A leucine near the C-terminus of the target stood out in this site, because the starting binder surrounded it with aromatic side chains. The target was a DUF2508 domain-containing protein from Bacillus, and the binder was a 122-residue nanobody (VHH).

Target sequence: MDIVDKLSFIETQLDDAAKKHKEAEERALGVANYSDYMYHKGHKEAFKGSLMLIRDLQLQVLLNDKN

Starting nanobody: EVQLVESGGGLVQPGGSLRLSCAASGFTDGITFIGWFRQAPGQEREFVALIYVRDGEIDYEDSAKGRFTISRDNAKNTVYLQMNSLKPEDTGVYFCAALAVRISPDDSNYYWGQGTQVTVSS

Co-folded model of the target and the binder:
Amino acid sequence: MDIVDKLSFIETQLDDAAKKHKEAEERALGVANYSDYMYHKGHKEAFKGSLMLIRDLQLQVLLNDKN
Amino acid sequence: EVQLVESGGGLVQPGGSLRLSCAASGFTDGITFIGWFRQAPGQEREFVALIYVRDGEIDYEDSAKGRFTISRDNAKNTVYLQMNSLKPEDTGVYFCAALAVRISPDDSNYYWGQGTQVTVSS
């Protein structure tokens, strides 16, 4: 499996994890469970931060193809 | 066959506007991102703007923020770059590019269009 395929897999896993926590965050807020809300909000933001790093690598790989 | 076809380049005065289009076709699988890159004479190709298809996240290079807007028409599989407040330093060839999710190791991960010239000059 080449590096670009590995980056695509990781990007997918991080995005799915962020979405899972976003849904749980919304459910917790809807029932005024603020402890669970803060828990899922924190995890969602952590996965989004990691996702941004992977996406920056994907961009650099594309640019290296032409440079 | 995968193709990216740019259009909409031209000559415009400083402060003017242009709208670039990129028609994407032949993608049987997913696209990770699609966006715009530019290359001035004697310079390396640089990032301008892109959209991640899975979540719609958009990223711009710093000088494009507030001036350029990238958008995507899902029904037509077309990506646009609205360029406002154009400056002479925006001059260059603008390329559409995509990073694809490939199924076969014989396919490419990268696809580039032919480019469209944008010239900002008095």
């Amino acid at each position: 499996m080449d590096i670009v395929d590995k980056l695509s897999f990781i990007e997918t896993q991080l995005d799915d994890a962020a979405k899972k926590h976003k849904e749980a965050e919304e459910r917790a807020l809807g029932v005024a469970n603020y402890s669970d809300y803060m828990y899922h909000k924190g995890h969602k933001e952590a996965f989004k931060g990691s996702l941004m790093l992977i996406r920056d690598l994907q961009l650099q790989v594309l640019l290296n193809d032409k440079n | 066959e995968v193709q990216l076809v740019e259009s909409g380049g031209g000559l415009v005065q400083p402060g003017g506007s242009l709208r670039l289009s990129c028609a994407a076709s032949g993608f049987t699988d997913g696209i990770t991102f699609i966006g715009w890159f530019r290359q001035a004479p004697g310079q390396e190709r640089e990032f301008v703007a892109l959209i991640y298809v899975r979540d719609g996240e958009i990223d711009y290079e710093d000088s494009a923020k507030g001036r350029f807007t990238i958008s995507r028409d899902n029904a037509k599989n077309t990506v646009y770059l609205q360029m406002n407040s154009l400056k002479p330093e925006d001059t260059g060839v603008y390329f559409c590019a995509a990073l694809a999710v490939r199924i076969s190791p014989d396919d490419s991960n990268y696809y580039w269009g032919q480019g469209t010239q944008v010239t900002v000059s008095s």

All structures and binding outcomes here were computed, and none was measured. Numbering runs sequentially along each chain and follows no antibody scheme.

That leucine, target L62, formed a hydrophobic helical patch with L59, V61 and L63, between R55 and Q58 on one side and a loop carrying D65 on the other. The target's N-terminal stretch added V4 and the acidic D2, D5, E11, D15 and D16.

Round 1 made the replacement N109L in CDR3, after which the target was predicted to be bound worse than by the starting design. The asparagine had rested against target V4. Leucine might look a natural partner for valine, but the variant could not be placed reliably on the target, so no new contacts were available to explain the loss.

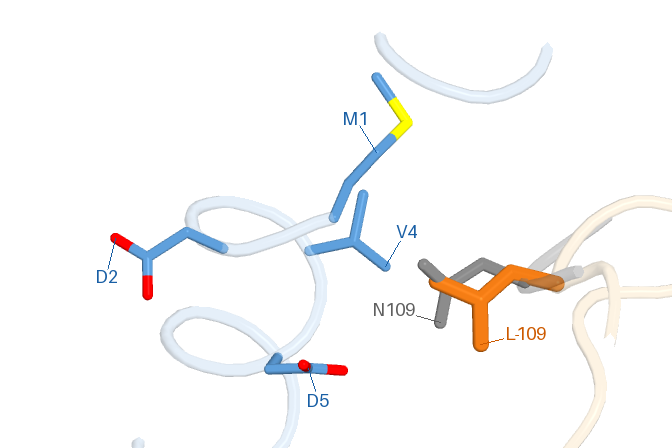
N109L near target M1, D2, V4 and D5, with the old side chain in gray, the new one in orange and target residues in blue. Each close-up shows one of several predicted models, with close polar atoms joined by dashes; a bond that most other predictions lack is treated as absent in the text.

Round 2 combined D55E in CDR2 with N109R, and the modelled complex seemed far more loosely bound than the starting one. Binder D55 had formed a salt bridge with target R55 while lying near the similarly charged target D15. Glutamate kept the charge on a longer arm, and arginine put a large cation where asparagine had touched target V4. With no dependable structure, the blame could not be divided between them.

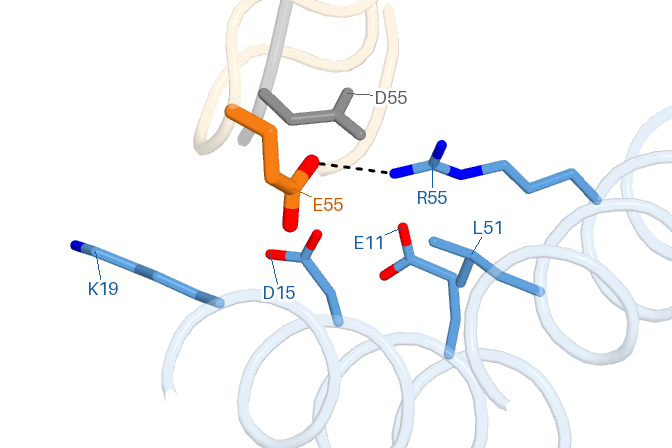
D55E with target E11, D15, K19, L51 and R55.

Round 3 tried N109M, in summary a predicted setback from the start. Again the binding geometry was uncertain. Flexible methionine failed as branched leucine had, suggesting that this spot beside target V4 and D5 preferred a small polar side chain to extra hydrophobic bulk.

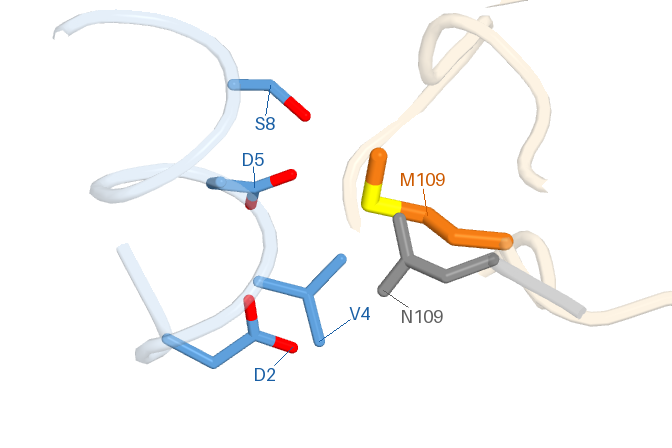
N109M with target D2, V4, D5 and S8.

Round 4 tested Y52E in CDR2, and the variant's computed affinity appeared far lower than the starting design's. The tyrosine had lain against target R55 and hydrogen-bonded to its backbone. A glutamate could in principle pair with that arginine, but no convincing arrangement emerged. Presumably an opposite charge could not substitute for the ring's broad, flat surface.

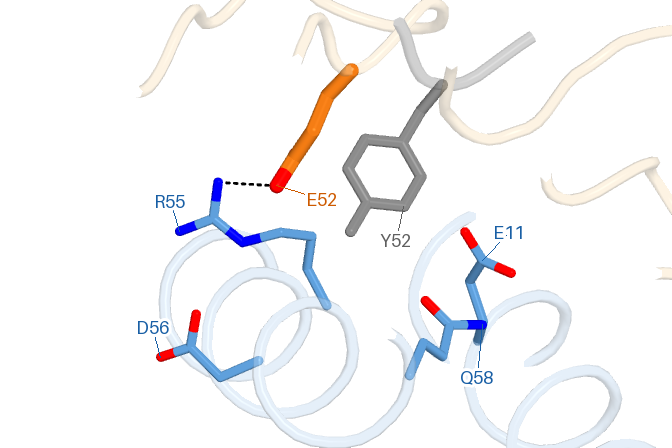
Y52E with target E11, R55, D56 and Q58.

Round 5 was Y52S, and the thing to know is that it greatly weakened the predicted interaction relative to the start. Serine kept a hydroxyl but had neither the reach nor the surface that tyrosine offered target R55. That pointed to the ring again, although the variant's own contacts could not be established.

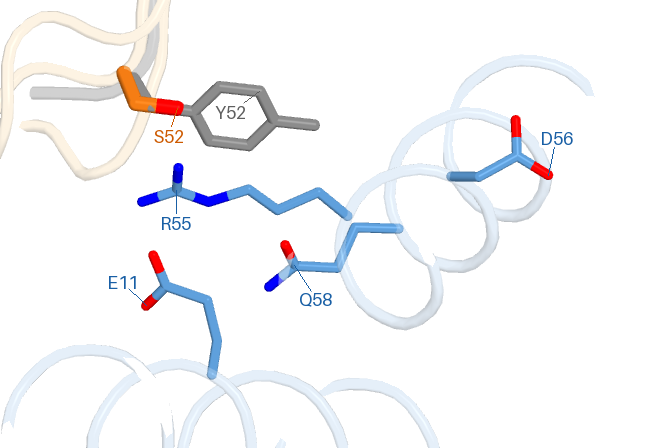
Y52S laid onto the earlier design's pose, with target E11, R55, D56 and Q58.

Round 6 put G30S into the binder's CDR1, and predicted affinity increased over the starting design. Neither glycine nor serine touched the target consistently, though over in CDR3, N109 gained a hydrogen bond to target D5. Serine allows the backbone less freedom than glycine and may have steadied CDR1, but the contacts gave no direct explanation. G30S was carried forward in the best design so far.

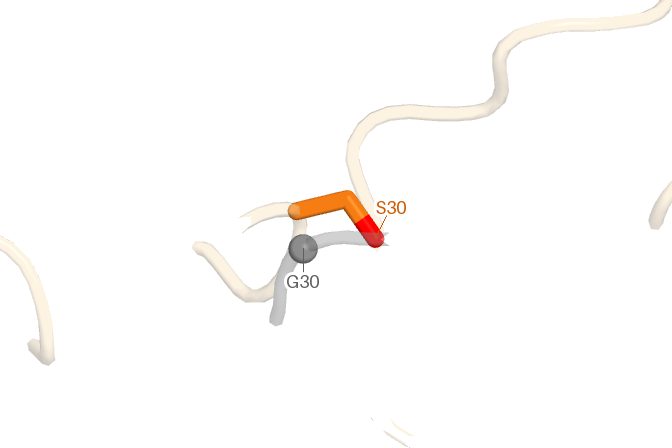
G30S, with no target residue close enough to be drawn.

Following R54K in CDR2 in round 7, the target was expected to be bound worse than by the best design so far. The arginine had touched target T12, formed salt bridges with D15 and D16, and made a backbone hydrogen bond with K19, despite their like charges. Lysine kept only the bridge to target D15, and a new contact between binder Y110 and target V4 did not compensate. Arginine's wide guanidinium group was probably better at spanning the neighboring acids.

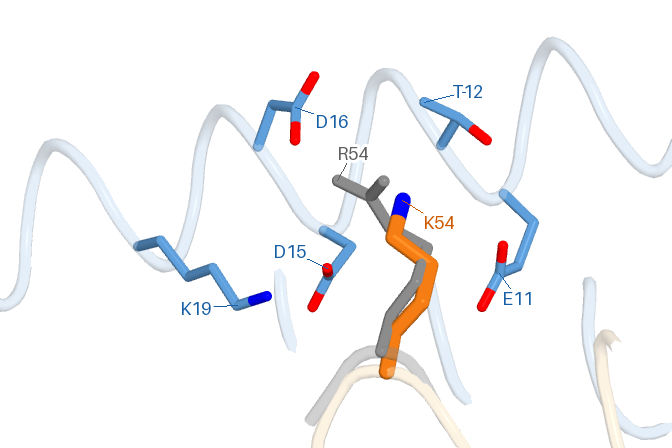
R54K with target E11, T12, D15, D16 and K19.

With Y52D and D55I together in round 8, the predicted complex seemed far looser than that of the G30S design. The pair removed both the ring lying against target R55 and the carboxylate that had paired with it. No trustworthy placement was found, and neither replacement was isolated, but the result agreed with the earlier losses of the ring.

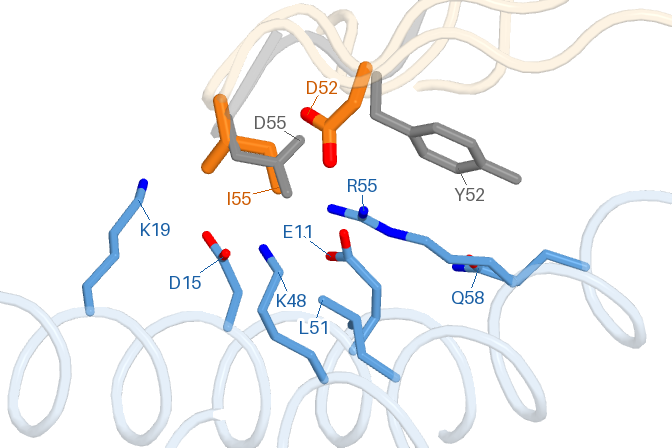
Y52D and D55I laid onto the earlier design's pose, with target residues including E11, D15, L51, R55 and Q58.

Round 9, Y52F, came out as a roughly neutral change in predicted binding. Phenylalanine gave up the hydrogen bond to the backbone of target R55 but still leaned on that residue. Meanwhile binder R54 settled against target D15, and binder L99 and Y110 reached target V4. Set beside Y52S, this suggested that the ring mattered much more than the hydroxyl. The best design so far kept its tyrosine.

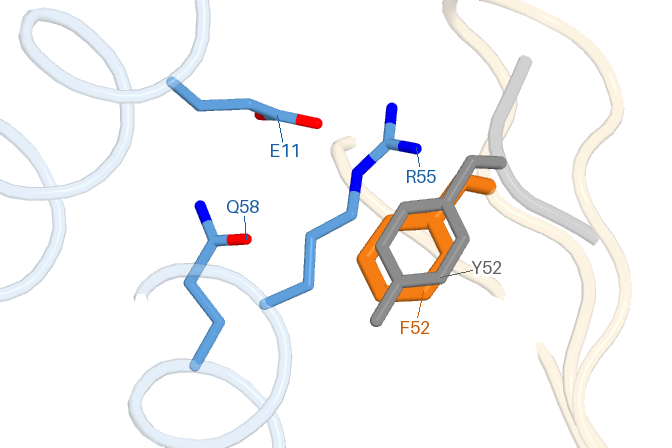
Y52F with target E11, R55 and Q58.

Round 10 introduced R102H in CDR3, and computed affinity was seemingly about the same as for the G30S design. Arginine had formed salt bridges with target D2 and D5, whereas histidine touched both and hydrogen-bonded to D5. Binder L99 also gained contact with target V4 and L62, and binder R54 with target D15. These interactions may have made up for the lost charge pairing, but the replacement was not kept.

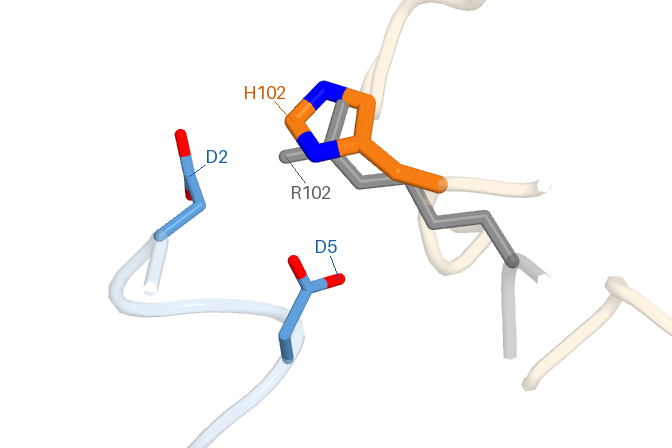
R102H with target D2 and D5.

The point about round 11, Y110K in CDR3, is that it strengthened the modelled interaction compared with the best design so far. Tyrosine had covered target V61, L62 and D65. Lysine let go of V61 but stayed against the others, and binder L99 picked up target V4. Lysine plausibly suited this boundary because its methylenes could lie along the leucine while its positive tip complemented the aspartate. Y110K was carried forward with G30S.

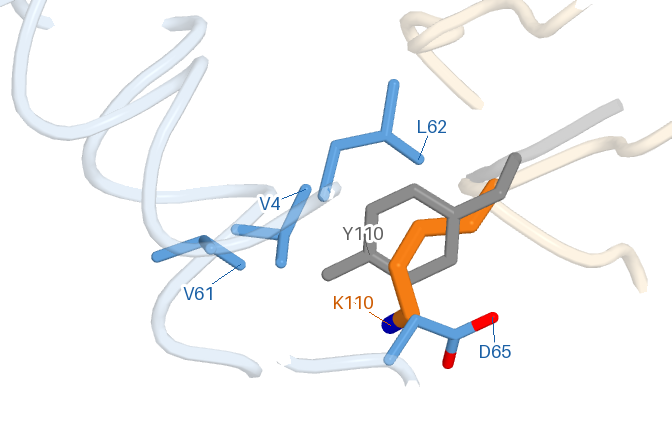
Y110K with target V4, V61, L62 and D65.

Round 12 placed N109Y on that binder, and predicted affinity decreased. Tyrosine kept the contact with target V4 and added V61, but lost asparagine's hydrogen bond to target D5. Its neighbors changed too. Binder K110 traded its packing against target D65 for contact with V61 and a hydrogen bond to that residue's backbone. Binder W112 lost its hydrogen bond to target D65, and binder R102 no longer pressed against target D5. The larger ring apparently cost more in polar interactions than it earned in packing, so N109 stayed.

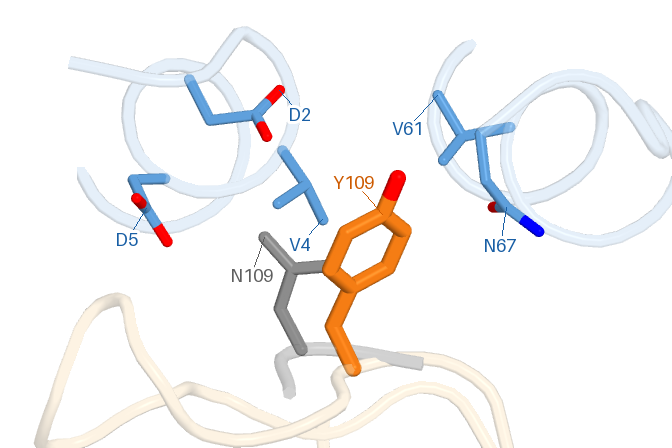
N109Y with target D2, V4, D5, V61 and N67.

After R102K in round 13, the target was predicted to be bound about as well as by the design carrying G30S and Y110K. Lysine rested against target D2 and kept that salt bridge, while the bridge and packing with target D5 gave way to a backbone hydrogen bond. Binder R54 again gained contact with target D15. The target's acidic N-terminus seemed to accept several kinds of hydrogen-bond donor, and the best design so far was unchanged.

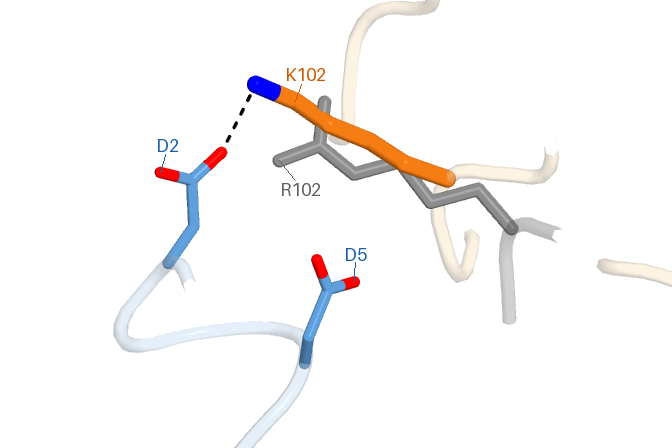
R102K with target D2 and D5.

With Y52R in round 14, the modelled complex seemed far more loosely bound than that of the best design so far. The new arginine found a salt bridge with target E11 but abandoned tyrosine's contact with target R55. In CDR3, R102 and N109 also lost their hold on target D5. A new ion pair was apparently a poor trade for the aromatic ring, and the replacement was dropped.

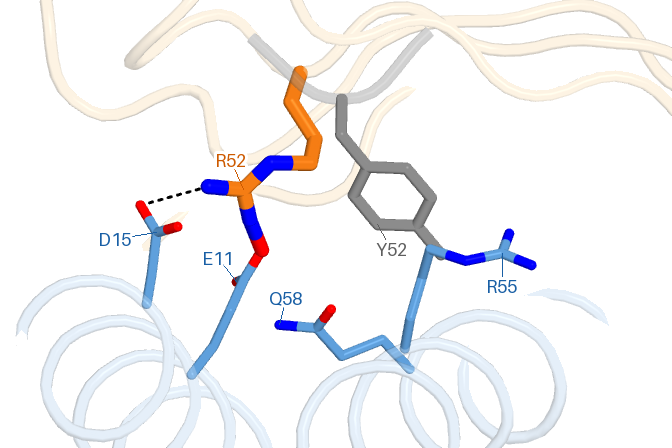
Y52R with target E11, D15, R55 and Q58.

Round 15 paired F33L in CDR1 with R102K, which added up to a predicted improvement on the best design so far. Phenylalanine had touched target Q58, L59 and L62, while leucine touched only Q58. Binder K102 behaved as in round 13. Elsewhere, binder R45 gained a hydrogen bond to the backbone of target D65, and binder L50 and R54 made contact with target L59 and D15, respectively. Since R102K alone had been neutral on the same background, the gain likely came from F33L, alone or together with the lysine. Perhaps the smaller side chain let its neighbors sit closer to the helix. Both replacements were kept.

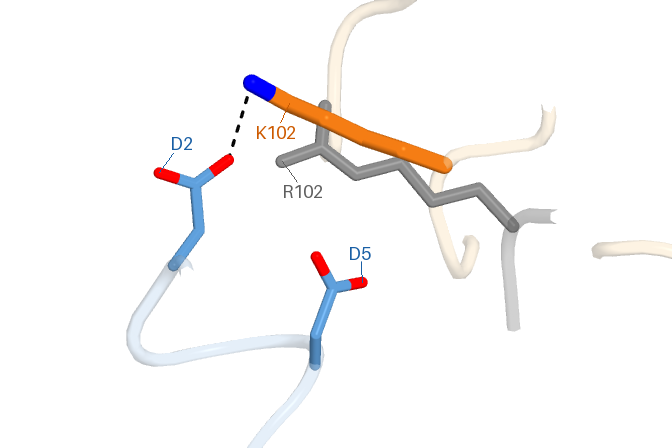
R102K, one of this round's replacements, with target D2 and D5.

Round 16 brought R54N in CDR2 and L99Q in CDR3, and the variant's computed affinity appeared lower than that of the best design so far. Asparagine made hydrogen bonds with target T12 and K19, the latter through backbone, but lost arginine's salt bridges with target D15 and D16. Binder L99 had nestled among target V4, Q58 and L62, whereas glutamine kept L62, hydrogen-bonded to the Q58 backbone and left V4. Binder K102 also lost its packing against target D2 and its backbone hydrogen bond with D5. Either the missing charge or the missing hydrophobic surface could have been responsible, and neither replacement was kept.

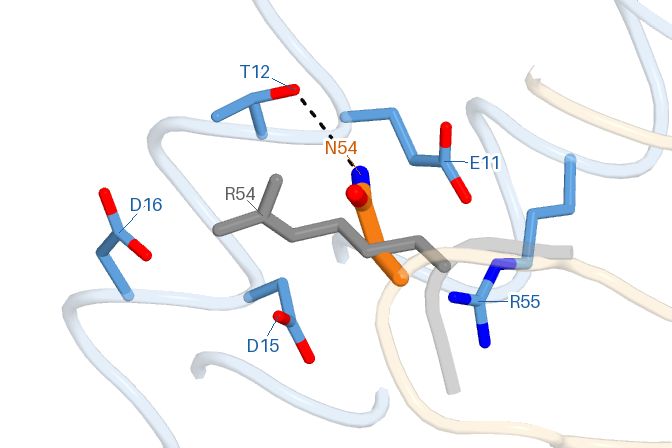
R54N with target E11, T12, D15, D16 and R55.

The overall best was the round 15 design, carrying G30S, F33L, R102K and Y110K. It was predicted to bind far better than the start, with moderate confidence in its modelled interface, where binder K110 also formed a salt bridge with target D65.

Final nanobody: EVQLVESGGGLVQPGGSLRLSCAASGFTDSITLIGWFRQAPGQEREFVALIYVRDGEIDYEDSAKGRFTISRDNAKNTVYLQMNSLKPEDTGVYFCAALAVKISPDDSNKYWGQGTQVTVSS

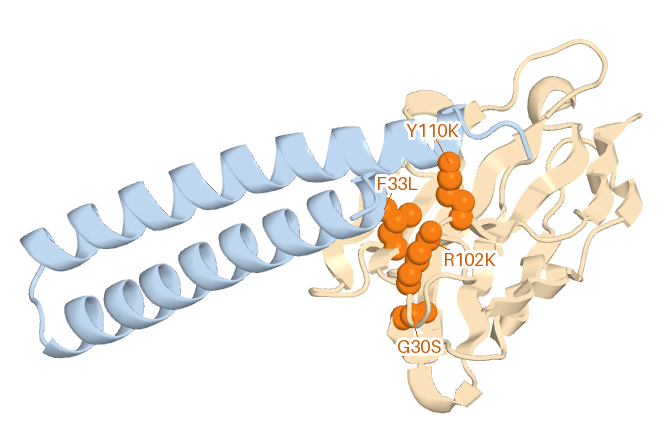
The final complex, with the target in pale blue, the binder in pale orange and the side chains that differ from the start as orange spheres.

Taken together, the predictions favored a binder that covered the target's leucine patch and met the surrounding acids with positive or hydrogen-bonding groups. Binder F37, F47, L50, A97, L99 and W112 supplied the hydrophobic cover, though none was varied alone. In CDR2, the predictions favored an aromatic ring at 52 against target R55, and arginine at 54 across target D15 and D16. Binder D55 also paired with target R55, but was only ever replaced in combination. In CDR3, they favored a small polar asparagine at 109 and lysine over tyrosine at 110, while 102 accepted arginine, histidine or lysine. In CDR1, they favored serine at 30 and, at least alongside K102, leucine at 33. The changes to avoid, going by these predictions, were removing the ring at binder position 52, giving up arginine's reach at 54, and adding bulk at 109.